# Fitting a nanobody to the strand face of an Ig-like domain

A β-sheet face poses an awkward chemical problem: nonpolar side chains lie beside charged ones, and a binder must cover the former without leaving buried polar groups unpaired. The site here, on an Ig-like domain repeat protein from Streptomyces, mixed alanine, leucine, methionine and phenylalanine with arginine and aspartate. The binder was a nanobody (VHH).

Target sequence: MAYDLGAVAPLTASVTDGSGAPANSGTMTFTITLPDDNAVTVDPVTPTATGSYSYAYTTTQPGRHMVRWLGAGANPFALADVFDVRDQAPVAIVSLADAKAQLNETDDVDDAELRGFITGASLAVERELGRVVARRGFTERRTANAGRVLFSNVPVLAVTSAVSADGTTTWTADDLDVDTDSGLVTAKPGAAPLAGDIDFIYAAGMRTVPDDYQLATLIIVQHLWETQRGRGGAVFGGSQEPEYMSGRGFALPRRALELLDTTLPGVA

Starting nanobody: QLQLVESGGGLVQAGGSLRLSCTASGSTYFMGWFRQGPGKEREFVAYILVGYGPTYYADSVKGRFTISRDNAKNTLYLQMNSLKSEDTAVYYCAALVSRSNPIQVWGKGTRVTVSS

In silico complex, binder last:
């Protein structure tokens, strides 16, 4: 599972007796080990219903967290798990609400898992298009060639910062001509020409997301939802980089690929 | 239904060693060992998260017991060294089937007796 930094992670445990009926442990202890190896411990945890335990943890650090539940005394219990916290806003072409409507989901129990699928599907769509759809910031170093730079992420929305790698030259947004669709950047007449290695901070993405890209994303989300949930938490979009999508571990649905090809007819 | 079968229990003298095994009939998310001594409640011993996950030990066994798993065989091991009379118990394997349905399943247990 993955959460946004500052989000509340709803962490749970379910305890049963020897017959499989819900039953309380004698004393339940809950521990989170943070990415910096510090721990948060809650002892005791009071059940929210017979055999049901929860803790609402507000995330404070990006990175991998380890969770431990230990029930001592009656109906002993042990559970360990992991979750990830993202250090930036998740990439999302579609809203959580639209994804839930696609899946006929009406509660929030699986929201964190579903957000992971939304991010994985969104990145897969962007990879197929070779373009940024969900607008976000990028930092990249580029080397000028004959006064020209080509950004790797398009369409370009705005340049925030441009500073030479040695720190001696700064260009403002008003000093630059940017071709939004190609990512070609040059200096305007009267500004210092682009030269050497330059550190850029810029935004890229689409101001308005085409409906067919949104639908393609939803088709991929539904595919992941129907095929990946039984794998004990194998989530393609649960981290900043998909662990299971590296090397193309699954095929995208043909219907989604057709919606991303601008030469194909729209959905009838 | 997931089934767990323990083996490797027996009689051993204090200071001796014993290795317990637990074979699962299917995929598991989390596996661990519990024990119940004579006249005592069942207590936690050790766990391992399946795959690359961490291990954890009860303080009473830390440094003497080692938990491990052979993922290819779906088999959990408990290597018990420097055994004490207080380690005499029925040892139970426990597992969780999946993250989304974390119902704990128990084996039938294997008896370990540590004599002086």
């Amino acid at each position: 599972m993955a959460y946004d930094l500052g989000a509340v992670a709803p962490l749970t445990a379910s305890v049963t007796d020897g017959s499989g009926a819900p039953a309380n442990s004698g004393t339940m202890t809950f521990t989170i080990t943070l990415p910096d190896d510090n721990a948060v411990t809650v002892d005791p945890v009071t059940p929210t219903a017979t055999g049901s335990y929860s803790y609402a943890y507000t995330t404070t650090q990006p990175g991998r967290h380890m969770v431990r539940w230990l029930g001592a005394g009656a109906n002993p219990f042990a559970l360990a798990d992991v979750f990830d916290v993202r250090d930036q806003a998740p990439v999302a072409i579609v809203s959580l609400a639209d994804a839930k409507a696609q899946l006929n989901e009406t509660d929030d129990v699986d929201d964190a898992e579903l957000r992971g699928f939304i991010t994985g599907a969104s990145l897969a769509v962007e990879r197929e298009l070779g373009r940024v759809v969900a607008r976000r910031g990028f930092t990249e170093r580029r080397t000028a060639n004959a006064g020209r730079v080509l950004f790797s992420n398009v369409p370009v929305l705005a340049v925030t910062s441009a500073v030479s790698a040695d720190g001696t030259t700064t260009w403002t947004a008003d000093d630059l001509d940017v071709d939004t669709d190609s990512g070609l950047v040059t200096a305007k007449p009267g500004a210092a020409p682009l030269a050497g290695d330059i550190d850029f901070i810029y935004a890229a993405g689409m101001r308005t997301v085409p409906d067919d890209y949104q639908l393609a994303t939803l088709i991929i989300v539904q595919h992941l939802w129907e095929t990946q949930r039984g794998r004990g938490g194998a989530v393609f979009g649960g981290s900043q980089e998909p662990e299971y999508m590296s090397g193309r571990g699954f095929a995208l649905p043909r219907r989604a690929l057709e919606l991303l090809d601008t030469t194909l007819p729209g959905v009838a | 239904q997931l089934q767990l079968v323990e083996s490797g229990g027996g009689l051993v003298q204090a200071g001796g060693s014993l290795r317990l095994s637990c074979t699962a009939s299917g995929s598991t998310y989390f596996m661990g060992w519990f024990r119940q001594g004579p006249g005592k409640e069942r207590e936690f011993v050790a766990y391992i998260l399946v795959g690359y996950g961490p291990t954890y030990y009860a303080d009473s066994v830390k440094g003497r017991f080692t938990i491990s798993r052979d993922n290819a065989k779906n088999t959990l091991y408990l290597q018990m060294n420097s055994l004490k009379s207080e380690d005499t118990a029925v040892y139970y394997c426990a597992a969780l089937v999946s993250r989304s349905n974390p119902i704990q399943v128990w084996g039938k247990g294997t008896r370990v007796t540590v004599s002086s």

All structures were computed, and every statement about binding is a prediction from a modelled interface rather than a measurement. Residues are numbered sequentially along each chain, not by an antibody scheme. Each mutant was made from, and compared with, the baseline, meaning the best design up to that point.

## CDR3 and the strand around target Phe77

Our model estimated that Pro102→Gln, in the binder's third complementarity-determining region (CDR3), diminished binding. The proline had only grazed target Ser14, and the mutant could not be placed on the target with confidence. So slight a contact explained little, although proline's rigid backbone may have helped shape the loop.

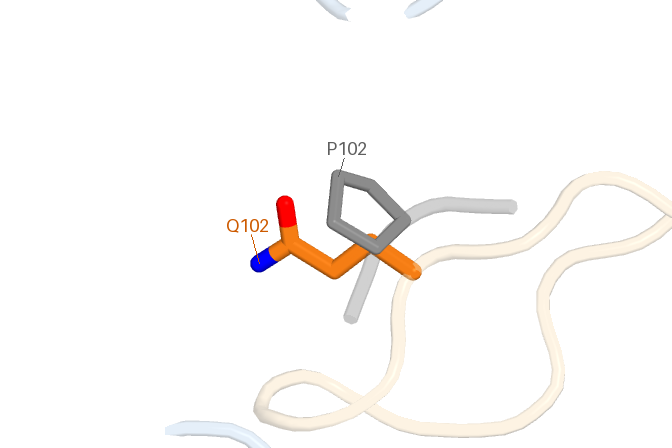
Pro102→Gln is laid onto the baseline pose, with the old side chain gray and the new one orange; target residues, blue in close-ups, are too distant to appear. Each close-up shows one of several predicted models, with close polar atoms joined by dashes; the text goes by what most predictions agree on, which may be fewer bonds.

For the Gln104→Ser mutant, also in CDR3, the predicted strength of binding shrank. Glutamine had hydrogen-bonded to the backbone of target Pro76 and rested against Phe77. No reliable pose emerged with serine, which was probably too short to reach the same partners.

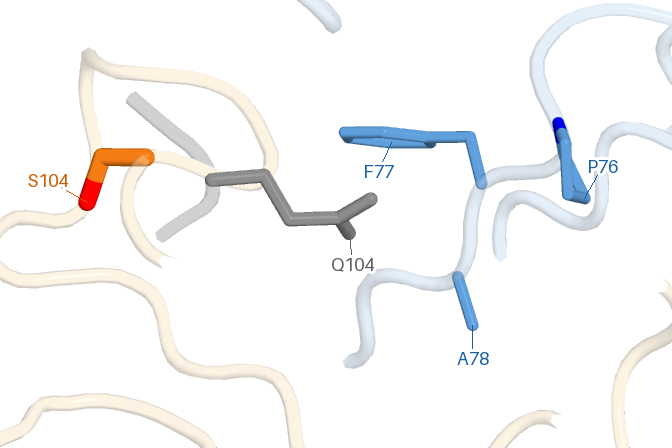
Gln104→Ser is laid onto the baseline pose beside target Pro76, Phe77 and Ala78.

Leu96→Ile, near the start of CDR3, rendered the nanobody a more potent binder in the model. Leucine had packed against target Leu79, whereas isoleucine only brushed Ala78 and Leu79. Elsewhere, binder Leu49 gained contact with target Ala80, so the β-branched side chain may have let the surfaces settle together differently. This mutant became the baseline.

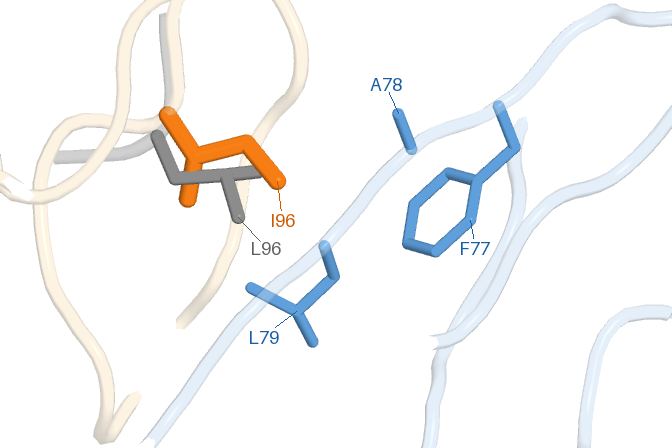
Leu96→Ile is shown with target Phe77, Ala78 and Leu79.

Repeated on this new baseline, Pro102→Gln was estimated to diminish binding greatly. Here the proline had no persistent target contact, and the mutant again lacked a trustworthy pose. This suggested once more a role in loop conformation.

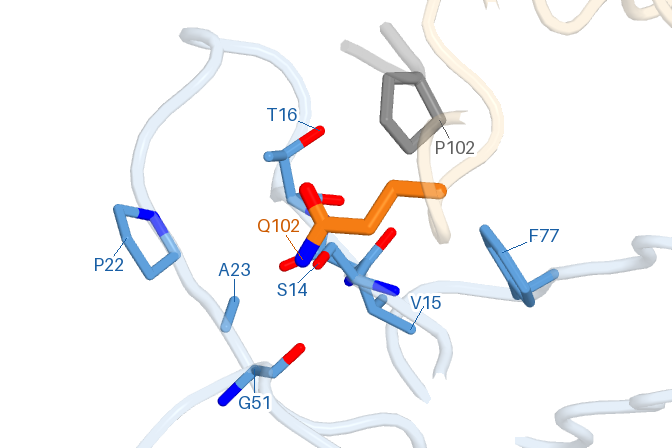
Pro102→Gln is laid onto the baseline pose, with target residues including Ser14, Val15 and Phe77.

## CDR1, CDR2 and the surface around target Ala80

With Leu49→Val, in CDR2, the computed strength of binding fell. Leucine had reached both Ala80 and Asp81 of the target, but the shorter valine reached only Ala80. Binder Gln104 gained a hydrogen bond to the backbone of target Ala78, apparently too little compensation.

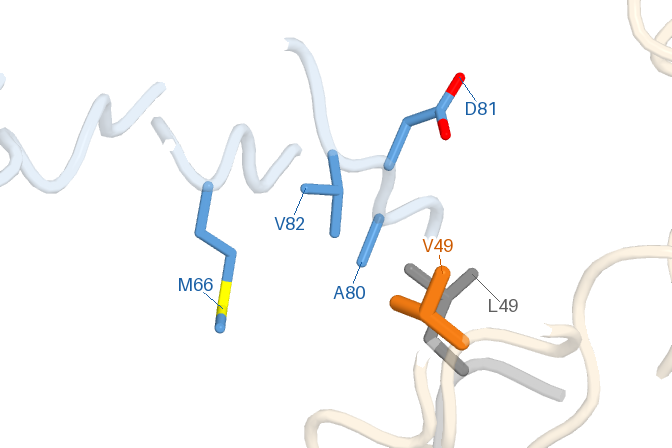
Leu49→Val is shown with target Met66, Ala80, Asp81 and Val82.

Phe30→Met, in CDR1, made predicted binding stronger. Both side chains lay against target Ala78, Leu79 and Ala80, so the contact changes were elsewhere. Binder Tyr29 and Gln104 gained hydrogen bonds to the target backbone at Ala80 and Ala78, respectively, and binder Pro102 met target Leu79, while binder Leu49 lost target Asp81. Removing a rigid ring plausibly eased the fit of its neighbours. Met30 was carried forward.

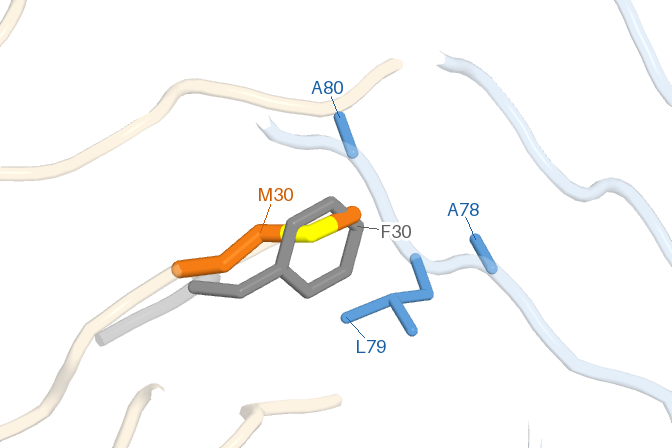
Phe30→Met is shown with target Ala78, Leu79 and Ala80.

The model estimated that Pro54→Ile, in CDR2, boosted binding. Both residues packed against target Met66, but isoleucine may have offered that flexible side chain more nonpolar surface. Binder Leu49 regained target Asp81, while binder Tyr29 lost its bond to target Ala80. Ile54 joined the baseline.

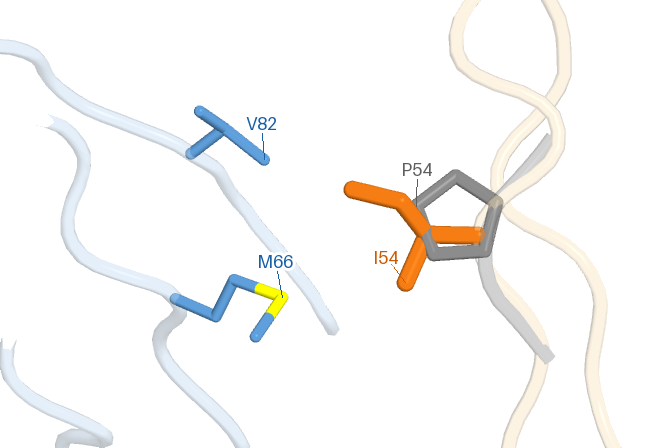
Pro54→Ile is shown with target Met66 and Val82.

## Along the strand from target Phe77 to Val82

For the Gln104→Glu mutant, predicted binding shrank sharply. Glutamine had bonded to the backbone of target Pro76 and Ala78 while leaning on Phe77, and its replacement gave no dependable pose. Glutamate has nearly the same shape, but its charged side chain cannot donate a hydrogen bond, which likely made it a poor partner for backbone carbonyls.

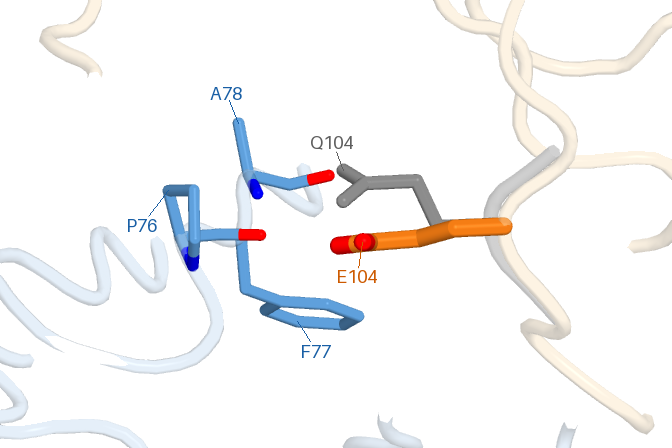
Gln104→Glu is laid onto the baseline pose beside target Pro76, Phe77 and Ala78.

Tyr52→Trp, in CDR2, left the binder's predicted potency about the same. Either ring lay against target Arg64 and Val82, and the larger one found no new partner. The baseline kept tyrosine.

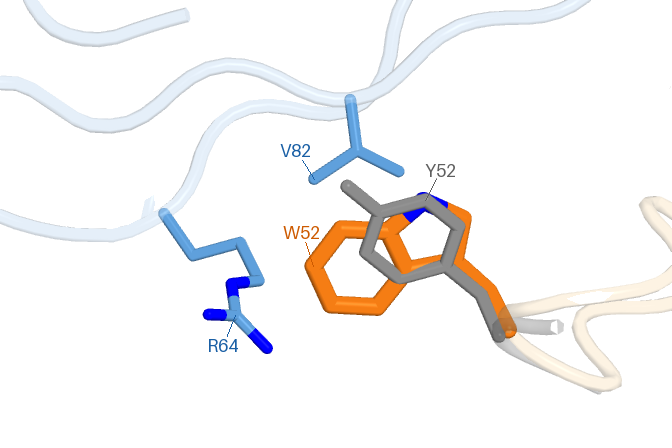
Tyr52→Trp is shown with target Arg64 and Val82.

Our model estimated that Ile96→Met weakened binding. Methionine kept the contact with target Leu79 and added Phe77, but binder Gln104 lost its hydrogen bond to target Pro76. The longer chain may have disturbed this neighbour. With isoleucine ahead of both leucine and methionine, the position seemed to prefer a compact, β-branched shape.

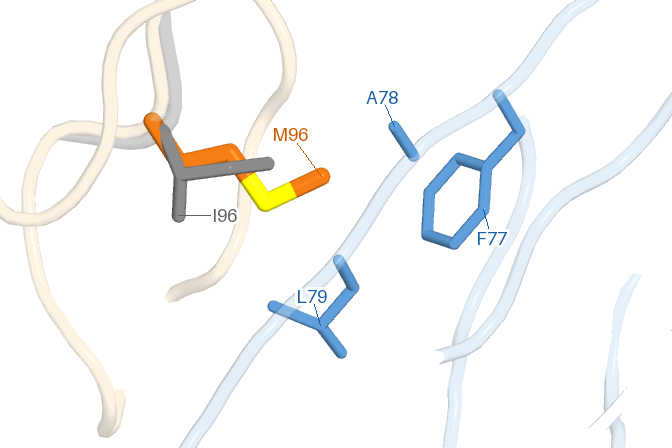
Ile96→Met is shown with target Phe77, Ala78 and Leu79.

## Across the sheet from target Leu70 to Asp81

With Tyr56→Trp, just after CDR2, the modelled strength of binding dropped. Tyrosine had covered target Arg68 and Leu70, whereas tryptophan kept Arg68 but traded Leu70 for Ala80. Binder Tyr47 also lost target Arg68, suggesting that the bulkier ring upset a shared packing arrangement.

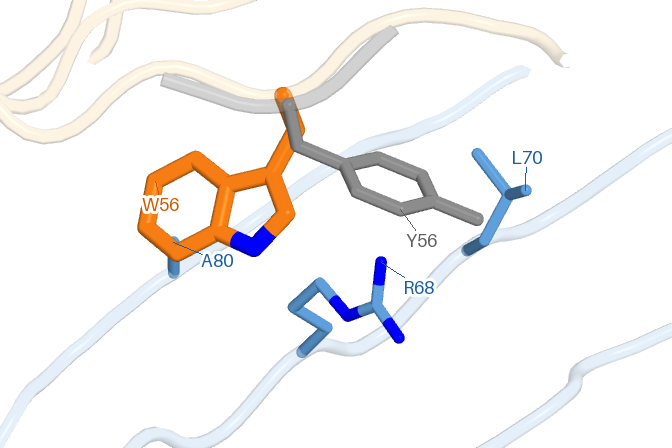
Tyr56→Trp is shown with target Arg68, Leu70 and Ala80.

Met30→Gly rendered the binder neither clearly more nor less potent in the prediction. Glycine gave up methionine's packing against target Ala78, Leu79 and Ala80. However, binder Tyr47 shifted from target Arg68 to Ala78 and Leu79, and binder Tyr56 from target Leu70 to Ala80, while binder Glu41 left target Gly73. The tyrosines may have made up for the missing side chain. The result also fitted the idea that methionine's earlier advantage came from removing phenylalanine's bulk. Met30 stayed.

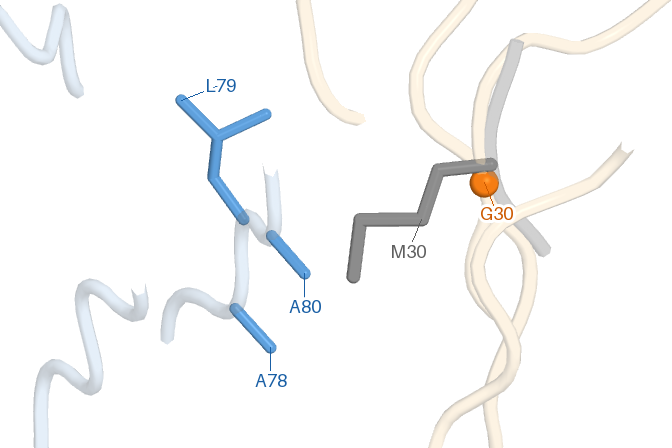
Met30→Gly is shown with target Ala78, Leu79 and Ala80.

Tyr29→Ile, in CDR1, was estimated to leave binding essentially unchanged. In this baseline tyrosine hydrogen-bonded to target Asp81, while isoleucine made no lasting contact. The bond was perhaps worth little because water could replace it. Tyr29 was retained.

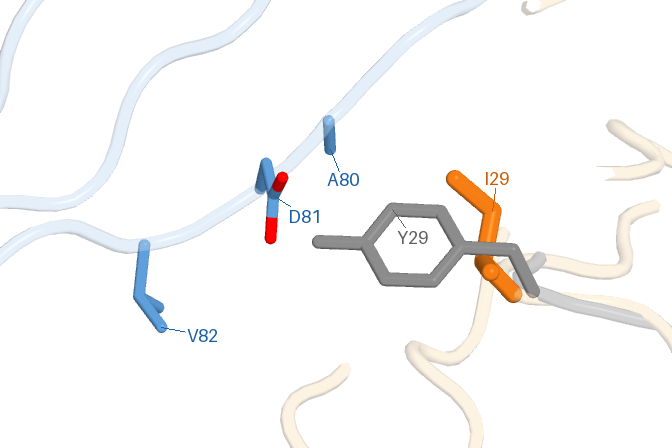
Tyr29→Ile is shown with target Ala80, Asp81 and Val82.

## The binder tyrosines beside target Arg68

For the Tyr56→Lys mutant, predicted binding fell steeply. The ring that had covered target Arg68 and Leu70 was gone, and the model could not settle on a pose. Placing a positive charge near the arginine probably compounded the loss of packing.

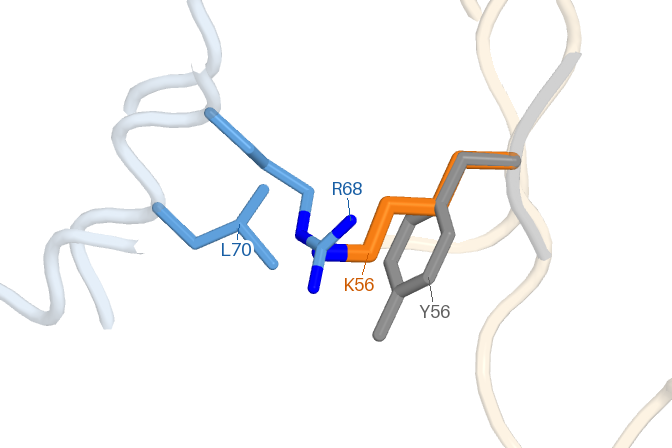
Tyr56→Lys is laid onto the baseline pose beside target Arg68 and Leu70.

Tyr56→Gln rendered the binder far less potent in the model. Glutamine formed a hydrogen bond to target Arg68 but lost tyrosine's packing against Arg68 and Leu70. Since a neutral replacement also fared badly, charge alone could not explain this position's preferences. A flat ring of moderate size appeared to matter.

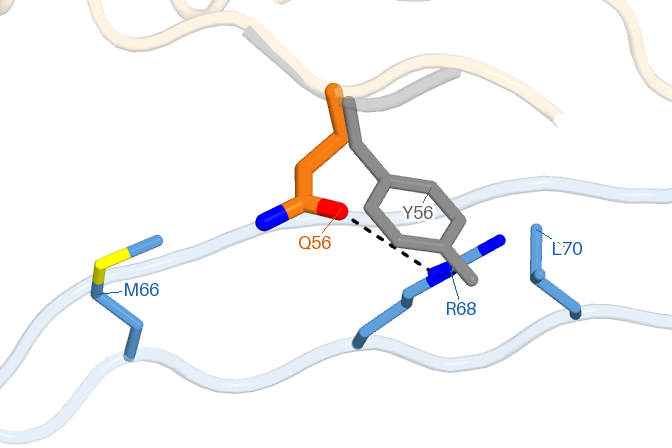
Tyr56→Gln is shown with target Met66, Arg68 and Leu70.

Our model estimated that Tyr47→Gln, just before CDR2, diminished binding. Packing against target Arg68 and Ala80 gave way to a hydrogen bond with Arg68. Binder Tyr56 slid from target Leu70 to Ala80, and binder Met30 lost target Ala78, although binder Ile96 gained target Phe77. Again, a polar bond seemed a poor exchange for an aromatic surface.

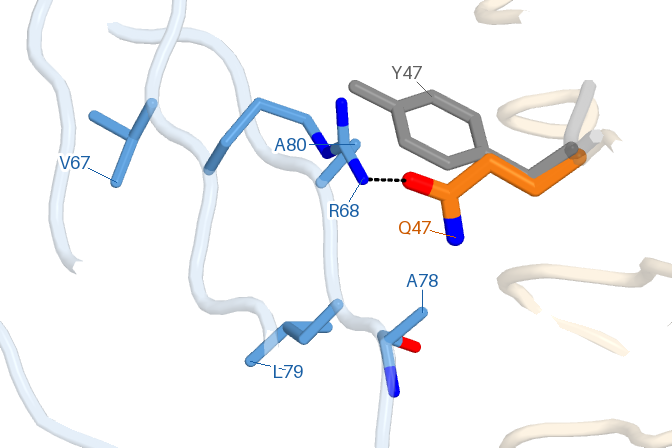
Tyr47→Gln is shown with target Val67, Arg68, Ala78, Leu79 and Ala80.

## The whole interface

The best design combined Phe30→Met, Pro54→Ile and Leu96→Ile. It had a confidently modelled interface and was predicted to bind far better than the starting nanobody.

Final nanobody: QLQLVESGGGLVQAGGSLRLSCTASGSTYMMGWFRQGPGKEREFVAYILVGYGITYYADSVKGRFTISRDNAKNTLYLQMNSLKSEDTAVYYCAAIVSRSNPIQVWGKGTRVTVSS

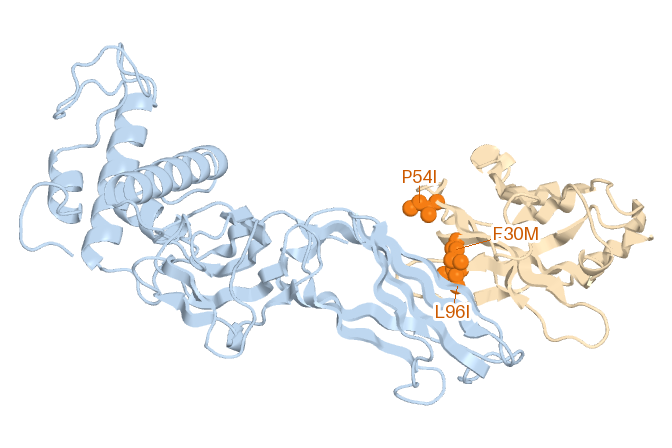
The final complex is shown with the target pale blue, the binder pale orange and the side chains that differ from the start as orange spheres.

The predictions favored a binder that covered this sheet with closely fitted side chains and paired with its available backbone. Tyrosines at binder positions 47 and 56 suited the surface around target Arg68, while Gln104 supplied a neutral amide long enough to reach the backbone of target Pro76 and Ala78. Aliphatic packing was best with binder Ile54 on target Met66, Ile96 on target Leu79, and Leu49 across target Ala80 and Asp81. Binder Pro102 was favored, probably for loop shape.

Other binder positions were more forgiving: 29 accepted isoleucine, 52 took either aromatic ring tried, and 30 did about as well with glycine as with methionine, though less well with phenylalanine. The predictions argued against shortening position 49, lengthening 96, replacing Pro102 with glutamine, shortening or charging 104, enlarging the ring at 56, or trading either tyrosine beside target Arg68 for a flexible polar side chain.